Engineer: The target is immunity protein 10 of a polymorphic toxin system, from Saccharothrix, and the sequence shown may be only one domain of it. Immunity proteins generally protect a cell from its own or its siblings' toxins.
Target sequence: MVEVTARYFRFVEDEDDEVLEAGFAETEDGTGFVLLIQRSLYEPEEQEVRLGMDTYCLVSGGQSIYGGLRRAIRLDQGLDLTLSSEAAELLELPVDLQVRLDGQVAAAAEVLDALPRIVMWGREEERPELLGFDDGRSQDRPT
The starting binder is a minibinder of 80 residues.
Starting binder sequence: MSYKEVIERIKEDAKREVDEVVREKRSAEEKKAAAQRLFKEFFSRVYSSESALSEDSIDIWVIVDAYRGLFRYIRKLLLE

Computed backbone of the complex, before any changes:
């Protein structure tokens, strides 16, 4: 398993661009590790389904792929990701990637809190297993 | 020209390039492949720009904001 570091985080819900976007970056200028995870805000259209664009999109290193996240594990100071072989190869990332969360604690929490909304959308075959995202840390008690 | 203005210019140039590619390509798959190449070129141009390296600090989120706008533009073209 290979470790990368993320120190800068941002979640965006952009109604004009019609996108939900989670961003992870190692450096402020984006020259290190960068990962974006995006989905559209609207229901997939017929042509989007035909093109395989009816799922979230992973972006890293200037490359993009629809789908390809198999598992995400939320830890106190980390996020463990498992990618499909195709996604890992295209994005030039290891299949098993450990993201160490090192800074901007509130922004990191906001991004991680939003991650299920992004990746549990669209084509069911691409929806990852999520662990640690509903561990009872909600502000309100469940029913 | 400021760093943000350079990035916006690169974004607008990319929009024009994708418009030209879409006009030439007829299959949705060919359009999608061309769009993905232009996304990669966007980031390469941003980090290769001498003006972007001059006085201003590069900020990843400014780059990502421009990318997101370009991504939205291209996605709409693919659905036409």
């Amino acid at each position: 398993m290979v470790e990368v570091t993320a120190r800068y985080f941002r979640f965006v819900e952009d109604e004009d661009d019609e996108v939900l976007e989670a961003g992870f970056a190692e450096t402020e200028d984006g020259t290190g590790f960068v990962l974006l995870i995006q989905r559209s805000l609207y229901e997939p259209e017929e042509q989007e389904v035909r093109l395989g664009m009816d799922t979230y999109c992973l972006v890293s290193g200037g490359q993009s792929i629809y789908g390809g996240l198999r598992r995400a594990i939320r830890l106190d100071q980390g996020l463990d990701l498992t990618l499909s072989s195709e996604a890992a190869e295209l994005l030039e990332l290891p299949v098993d990637l450990q993201v160490r969360l090192d800074g901007q604690v509130a922004a990191a929490a906001e991004v991680l809190d939003a991650l299920p909304r992004i990746v549990m959308w669209g084509r069911e075959e691409e929806r990852p297993e999520l662990l640690g995202f509903d561990d009872g840390r909600s502000q309100d008690r469940p029913t | 020209m400021s760093y943000k203005e350079v990035i916006e210019r690169i974004k607008e140039d990319a929009k024009r390039e994708v418009d030209e590619v879409v006009r030439e390509k007829r299959s949705a798959e060919e359009k999608k492949a061309a769009a993905q190449r232009l996304f990669k070129e966007f980031f390469s141009r941003v980090y290769s720009s001498e003006s972007a390296l001059s006085e201003d600090s590069i900020d990843i989120w400014v780059i990502v904001d421009a990318y997101r706008g370009l991504f939205r533009y291209i996605r709409k073209l693919l659905l036409e």
Where on the target does it sit?

Analyst: Mostly on strands and the loops joining them, plus a short helical stretch. Target residues F9, F24, A25, V34, L36 and V59 offer hydrophobic surface. Beside them lies an acidic patch with D14, D17, E18 and E21, and R10 adds a positive charge nearby. The loop at E28, D29 and G30 forms one edge, G61 and G62 another, and Q47, E48, L51 and M53 a third. The binder covers this with its second and third helices and the loop between them. Every structure and ranking here is a model's prediction, and no experiment has tested any of it.

Engineer: Start with F39Q, in helix 2 of the binder. What does F39 do in the starting design?

Analyst: Very little: it just reaches the target's G62. The mutant is more likely to bind, by the model, so F39Q is carried forward and this becomes the incumbent. Q39 still makes only light contact, now with target residues G62 and S64. A polar side chain probably suits this marginal spot beside a serine better than a large hydrophobic ring does.

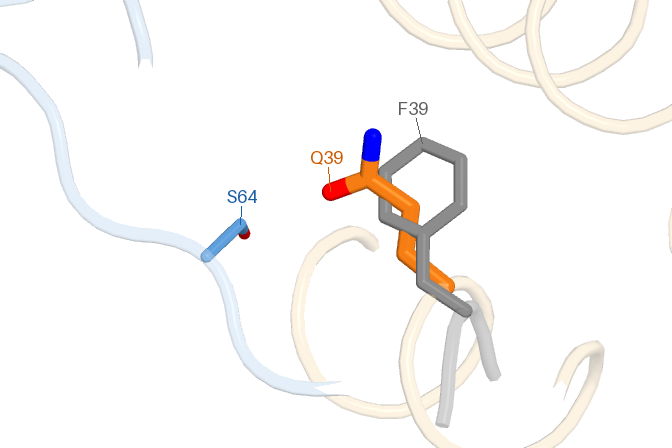
Close-up of F39Q, with the old side chain in gray, the new one in orange and the target's S64 in blue. Only one of the repeated predictions is pictured each time, with dashes for its possible hydrogen bonds; the description keeps to bonds found in a majority of the models.

Engineer: Next, D59E with I63T. D59 is in the loop before helix 3, and I63 is in that helix.

Analyst: Both sit at the edge of the interface, D59 grazing the target's E28 and I63 grazing D29. Together the substitutions are predicted to destabilize the complex severely, and the incumbent stays. E59 now presses against E28, acid against acid, while T63 has no lasting contact and the binder's I58 loses its packing on D29. Charge repulsion at E28 is a likely contributor, though the pair can't be separated.

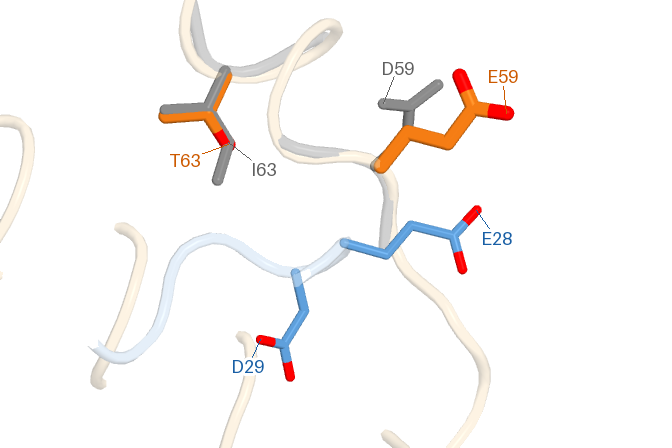
Close-up of D59E and I63T, with the target's E28 and D29.

Engineer: What about L78R, near the end of helix 3?

Analyst: L78 packs on the target's M53, and its backbone hydrogen-bonds to Q47. By the model, this mutant is about as likely to bind as the incumbent, which therefore stays. R78 only grazes Q47, but the backbone of neighboring L77 takes over a hydrogen bond to that residue, and the binder's E80 forms a salt bridge with R50. L79 loses its packing on E48. The new polar contacts may offset the lost hydrophobic one.

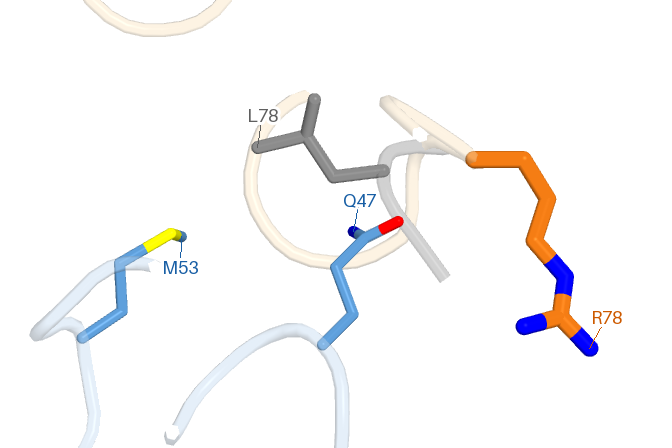
Close-up of L78R, with the target's Q47 and M53.

Engineer: K40M swaps a charged side chain in helix 2 for a hydrophobic one. What does K40 touch?

Analyst: It lies against the target's G62 and Q63. The substitution leaves predicted binding essentially unchanged, so it isn't kept. M40 covers G62, Q63 and S64, while F43 gives up its packing on G62. One contact seems to be traded for another, and K40's charge has no partner here to lose.

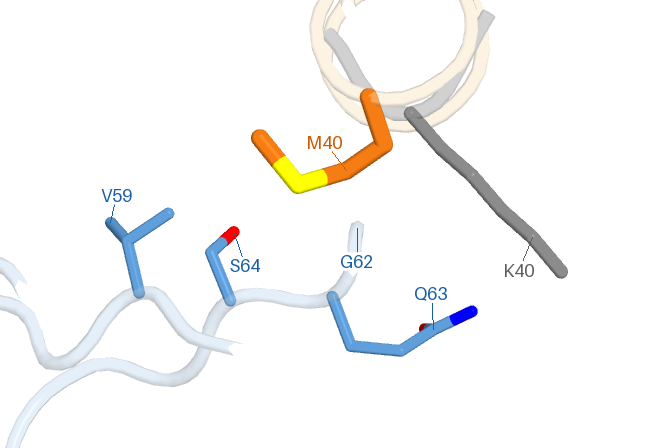
Close-up of K40M, with the target's V59, G62, Q63 and S64.

Engineer: Now V64A plus F71Q, both in helix 3.

Analyst: V64 packs on the target's L36, and F71 packs on V19. The double mutant is predicted to stabilize the complex. Both substitutions are carried forward, and it becomes the incumbent. A64 still rests on L36, and Q71 forms a hydrogen bond with Q38. Elsewhere, I60 gains packing on V34, and W61 gains F24 and A25. Glutamine offers a polar partner for Q38, a plausible benefit, but the gain can't be assigned to either substitution alone.

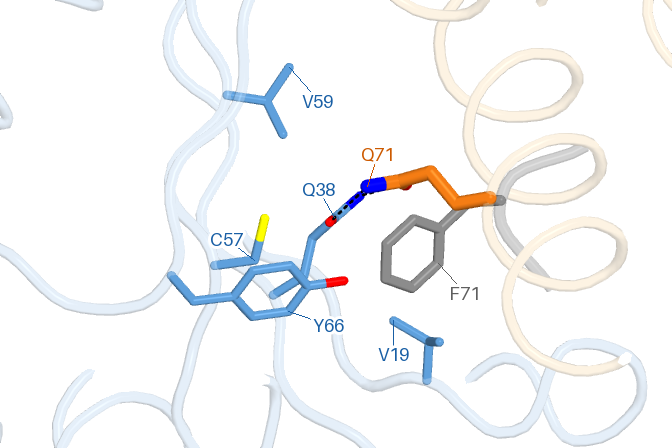
Close-up of F71Q, with the target's V19, Q38, C57, V59 and Y66.

Engineer: E29Q and L78A come next, in helices 2 and 3.

Analyst: In the incumbent, E29 packs on the target's L51, and L78 packs on L51 and M53. The pair is less likely to bind, by the model, and is dropped. Neither Q29 nor A78 keeps a steady contact with the target. Alanine is probably too small to replace leucine's hydrophobic contact, but the two effects remain entangled.

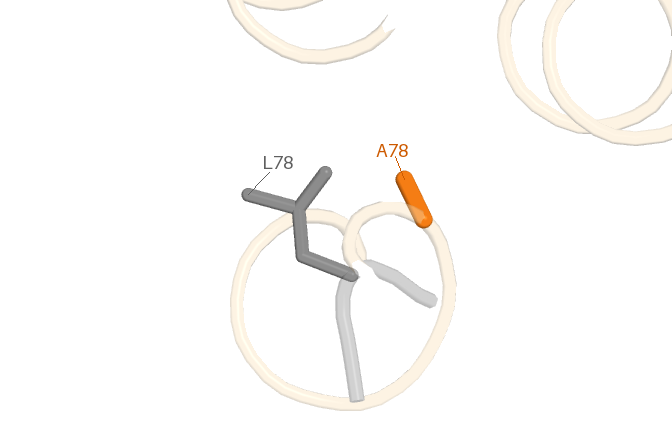
Close-up of L78A, with the old binder laid onto the new pose and no target residue close enough to be drawn.

Engineer: Y67K with R72N changes two helix 3 residues. What are they holding?

Analyst: Y67 packs on the target's V59. R72 is busier: its side chain hydrogen-bonds to the backbone of D17 and to Y42, forms a salt bridge with E18, and packs on D17 and Y42. Making both substitutions is predicted to destabilize the complex, so the incumbent stands. K67 only grazes V59, and N72 keeps just its packing on D17. Q36 gains a hydrogen bond to the backbone of S64, while W61 loses F24. The losses of an aromatic contact and of a charge pair both fit the result, and neither is isolated.

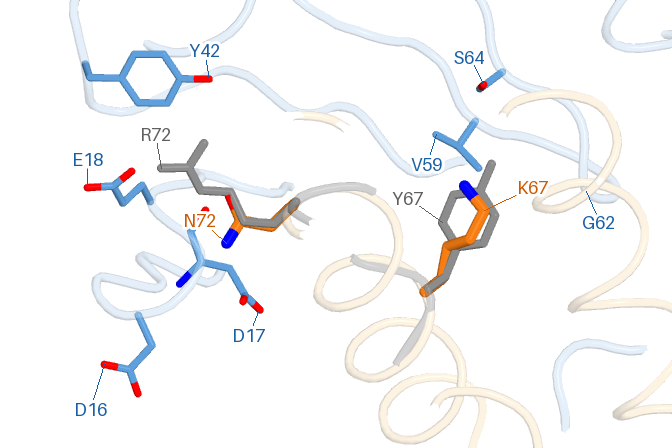
Close-up of Y67K and R72N, with target residues including D17, E18, Y42 and V59.

Engineer: Then take R72L by itself.

Analyst: The same R72 contacts are at stake: D17, E18 and Y42 on the target. This time the model sees no real change, and the incumbent is kept. L72 packs on D17 and nothing more. R75 gains a hydrogen bond with Y66, but A28, E29 and K32 all lose their packing on L51. So many losses would suggest a worse design, and the contacts don't explain why it holds level. The salt bridge with E18 at least looks dispensable.

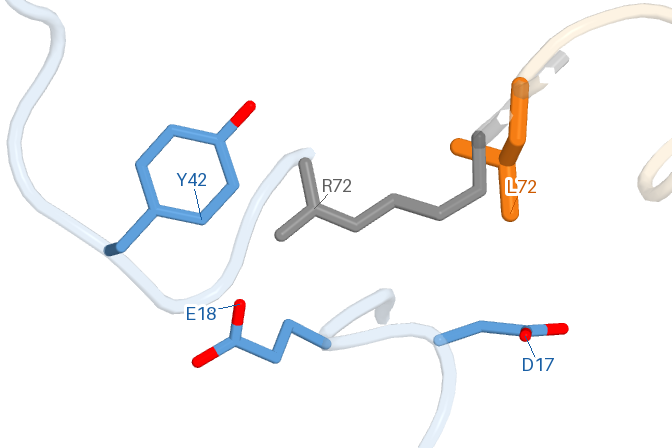
Close-up of R72L, with the target's D17, E18 and Y42.

Engineer: K32F plus D59N: one in helix 2, one in the loop.

Analyst: K32 hydrogen-bonds to the backbone of the target's L51 and packs on L51 and M53, while D59 grazes E28. Predicted binding is about level with the incumbent, so neither substitution is adopted. F32 packs on L51, M53 and Y66 but gives up the hydrogen bond, and N59 still grazes E28. Around them, A28 reaches Q47, Q36 hydrogen-bonds with S64, and L78 loses L51. Wider hydrophobic contact may compensate for the lost polar one.

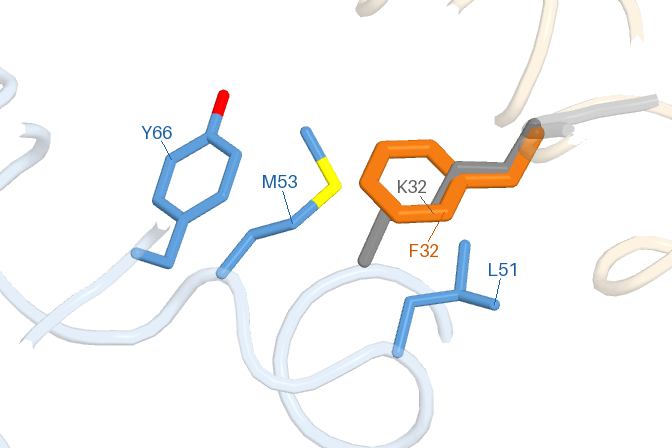
Close-up of K32F, with the target's L51, M53 and Y66.

Engineer: E29L puts a hydrophobic residue in helix 2, facing L51. Does that matter?

Analyst: E29 already packs on the target's L51 through the carbon part of its side chain. The mutant is neither more nor less likely to bind, by the model, and the incumbent remains. L29 packs on L51 as well. With no new partner gained, a flat result is unsurprising.

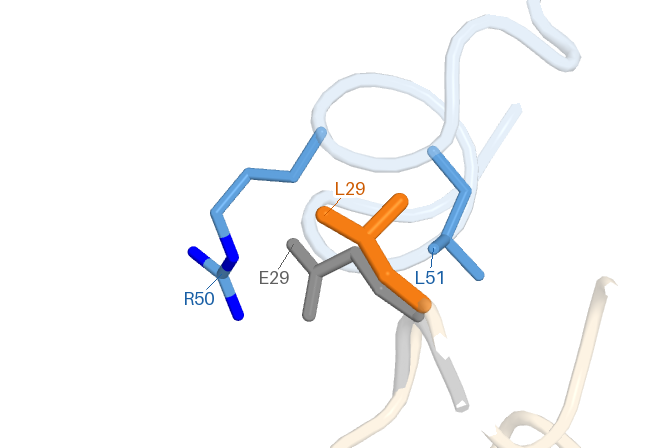
Close-up of E29L, with the target's R50 and L51.

Engineer: One position earlier, A28Y is a much larger change in size.

Analyst: A28 is small and packs on the target's L51. Despite the added bulk, the predicted stability of the complex hardly moves, and the substitution is set aside. Y28 covers L51 and M53, L79 also gains M53, and K40 forms a salt bridge with E92. Against that, E29 and K32 lose their packing on L51, and K32 loses its hydrogen bond to that residue's backbone. The ring probably takes over surface that its neighbors were using.

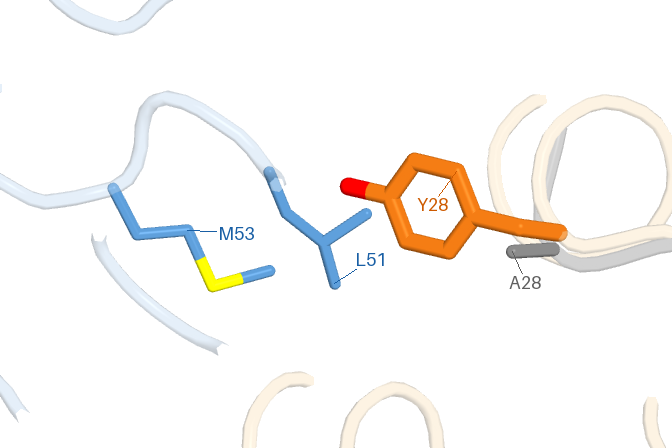
Close-up of A28Y, with the old binder laid onto the new pose and the target's L51 and M53.

Engineer: K40M returns, now paired with R68K in helix 3.

Analyst: K40 packs on the target's Q63. R68 sits in the acidic patch, with salt bridges to D14, D17 and E21 and packing on D14, D17 and V19, although R10 is a like charge close by. The pair is predicted to bind about as well as the incumbent, which stays. M40 still packs on Q63, and K68 keeps everything except the salt bridge with E21. A28 gains Q47, and D65 now lies near D14 instead of E21. Keeping a positive charge among the acids probably matters more than which basic residue carries it.

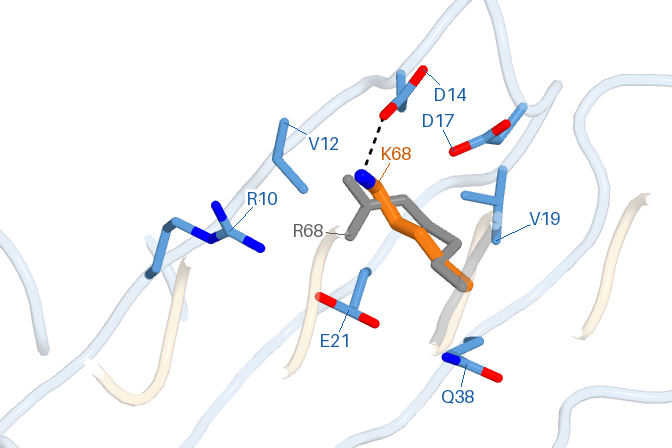
Close-up of R68K, with target residues including R10, D14, D17, V19 and E21.

Engineer: W61R and R68E together alter the middle of helix 3 and its start.

Analyst: W61 packs on the target's Y8, F9, R10, G23, F24 and A25, and R68 makes the acidic-patch contacts just described. This mutant is far less likely to bind, by the model, and is rejected. The predicted placement is too uncertain for any new contacts to be read. Two problems are plausible: arginine lacks tryptophan's broad aromatic surface, and E68 would bring a negative charge to D14, D17 and E21. Their shares are unknown.

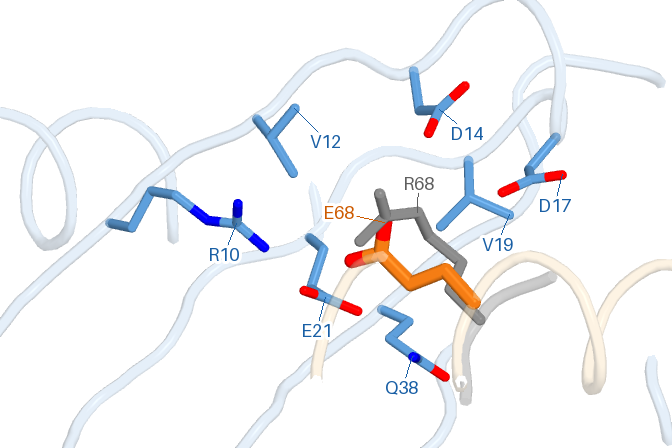
Close-up of R68E, with the variant laid onto the earlier design's pose and target residues including R10, D14, D17 and E21.

Engineer: Q71R with R75K, then, further along the same helix.

Analyst: Q71 hydrogen-bonds with the target's Q38. R75 hydrogen-bonds with Y42, forms a salt bridge with E48, and packs on Y42, E48 and M53. The pair is predicted to destabilize the complex, and the incumbent holds. Yet R71 hydrogen-bonds with Q38 and Y66 and packs on C57, while K75 hydrogen-bonds with S40 and Y42, keeps the E48 salt bridge and packs on M53. Those contacts don't explain the decline. L78's lost packing on L51 and M53 may contribute.

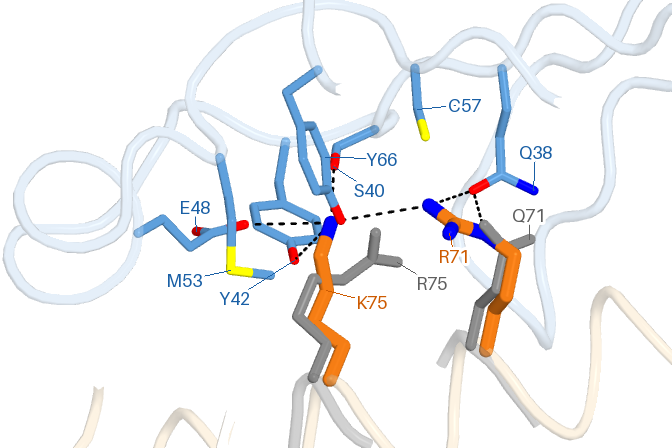
Close-up of Q71R and R75K, with target residues including Q38, Y42, E48, C57 and Y66.

Engineer: K40F tries an aromatic ring at that helix 2 position.

Analyst: K40 is packing on the target's Q63. The ring makes no clear difference to predicted binding, so lysine stays in the incumbent. F40 packs on G62 and Q63, while W61 loses its contact with F24. The extra local contact may simply be cancelled by that loss.

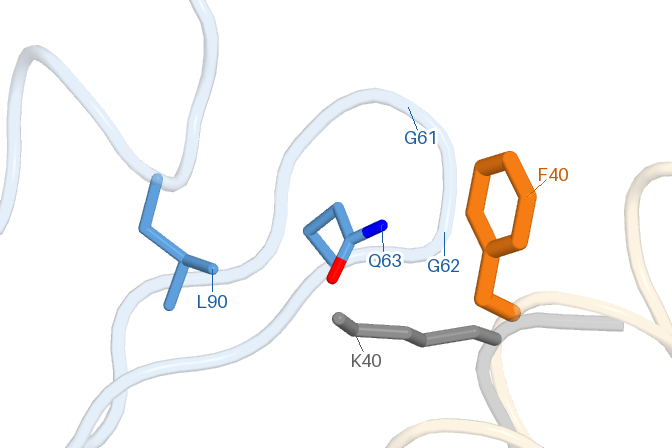
Close-up of K40F, with the target's G61, G62, Q63 and L90.

Engineer: D65E and L79H are both in helix 3, but well apart.

Analyst: D65 forms a salt bridge with the target's R10, with the like charge of E21 nearby. L79 packs on E45, Q47 and E48. The double mutant comes out roughly even with the incumbent and is not carried forward. E65 merely grazes D17, so the R10 salt bridge is gone, but H79 hydrogen-bonds with E45 and E48 and packs on both. R68 packs on E21, G69's backbone hydrogen-bonds to D17, and A28 reaches Q47. I60 loses A25, and A64 loses L36. Histidine's polar contacts with two acids may offset the losses.

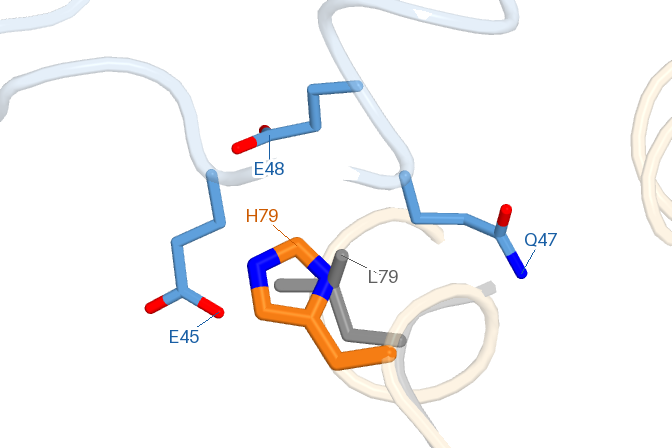
Close-up of L79H, with the target's E45, Q47 and E48.

Engineer: A28M and D59L both add hydrophobic bulk. What happens?

Analyst: A28 packs on the target's L51, and D59 grazes E28. The pair is predicted to destabilize the complex badly, leaving the incumbent in place. M28 still packs on L51. L59 packs on D29 and shares a backbone-to-backbone hydrogen bond with E28, while I58 leaves D29 for Y8 and E28. E29 loses L51, and K32 loses M53. Since the even larger A28Y is tolerated, suspicion falls on a hydrophobic leucine beside the acidic E28 and D29, but nothing here isolates it.

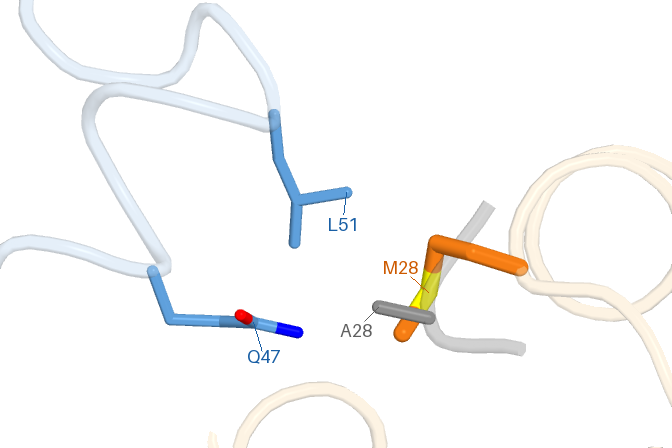
Close-up of A28M, with the target's Q47 and L51.

Engineer: I58D in the loop, together with L78I in helix 3?

Analyst: I58 packs on the target's D29, and L78 on L51 and M53. The mutant is less likely to bind, by the model, so the incumbent is unchanged. D58 still touches D29, but now as one negative charge against another. I78 only grazes Q47 and L51, and W61 loses F24. Repulsion at D29 is a reasonable suspect, with the weaker contact at position 78 a possible second.

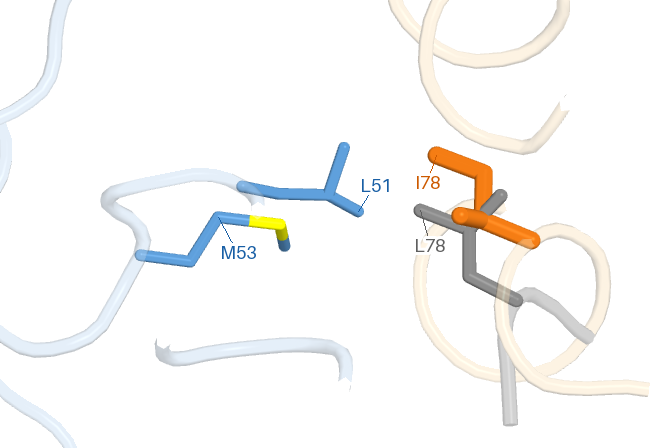
Close-up of L78I, with the target's L51 and M53.

Engineer: F43Y and R72H, in helices 2 and 3.

Analyst: F43 packs on the target's G62. R72 has its hydrogen bonds to the backbone of D17 and to Y42, its salt bridge with E18, and its packing on D17 and Y42. The pair is more likely to bind, by the model, and both substitutions join the incumbent. Y43 packs on G61 and G62, and K40 gains a hydrogen bond to the backbone of G61. H72 keeps the hydrogen bond to D17's backbone and packs on D17 and E18, giving up the salt bridge and Y42. W61 loses F24, and R75 loses M53. Retaining the D17 bond may help, but the credit stays shared.

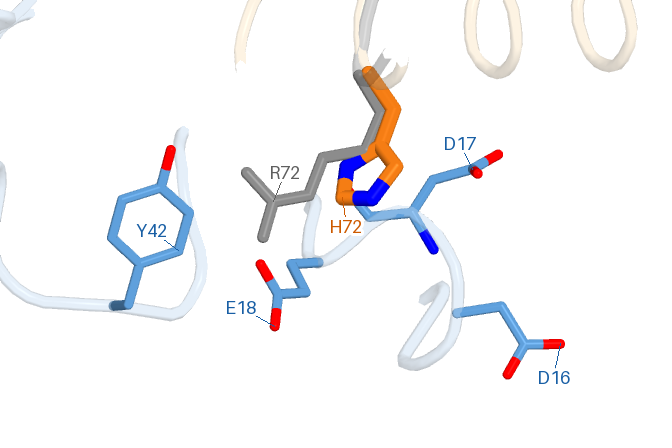
Close-up of R72H, with the target's D16, D17, E18 and Y42.

Engineer: Which design is best overall, then?

Analyst: That last incumbent, which combines F39Q, V64A, F71Q, F43Y and R72H. By the model, it is much more likely to bind than the starting design.
Final binder sequence: MSYKEVIERIKEDAKREVDEVVREKRSAEEKKAAAQRLQKEFYSRVYSSESALSEDSIDIWVIADAYRGLQHYIRKLLLE

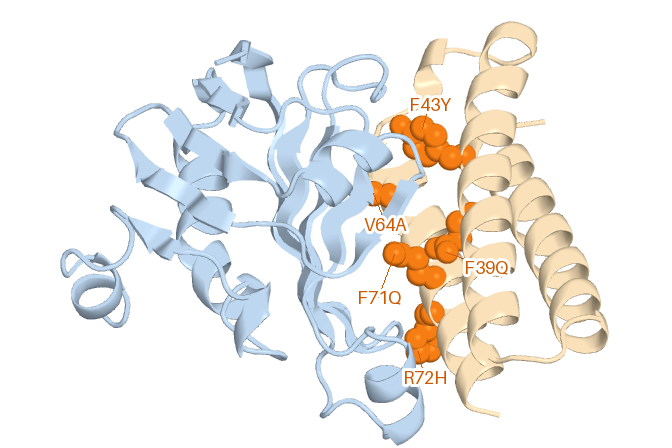
The whole final complex, with the target in pale blue, the binder in pale orange, and the side chains that differ from the start shown as orange spheres.

Engineer: What does this target want from a binder?

Analyst: The predictions favor a broad aromatic at W61 over the target's Y8, F9, R10, G23 and A25, and a positive charge at position 68 among D14, D17 and E21. Arginine and lysine both serve there. The mutant that removes both features fails badly, so their separate weights are unknown. Y67 against V59 also looks worth keeping, though its only test is a paired one.

Polar side chains fit several places: glutamine at 39 and 71, and histidine at 72, which reaches D17's backbone. Leucine at 72 also holds level, so that position is flexible. I60 and Y47 hold the E28 to G30 loop, partly through hydrogen bonds, but neither is tested.

Helix 2 is forgiving. Positions 28, 29, 32 and 40 accept quite different side chains in at least some mutants. At 78, leucine is the safe choice: alanine and isoleucine appear only in losing pairs, yet arginine holds level, so a strict hydrophobic need isn't shown.

The main caution is the loop facing E28 and D29. Mutants with a longer acid or a leucine at 59, or an acid at 58, all fare worse, while asparagine at 59 is tolerated. Each comes with a partner substitution, so the predictions favor avoiding added negative charge or bulk there, without proving either is the cause.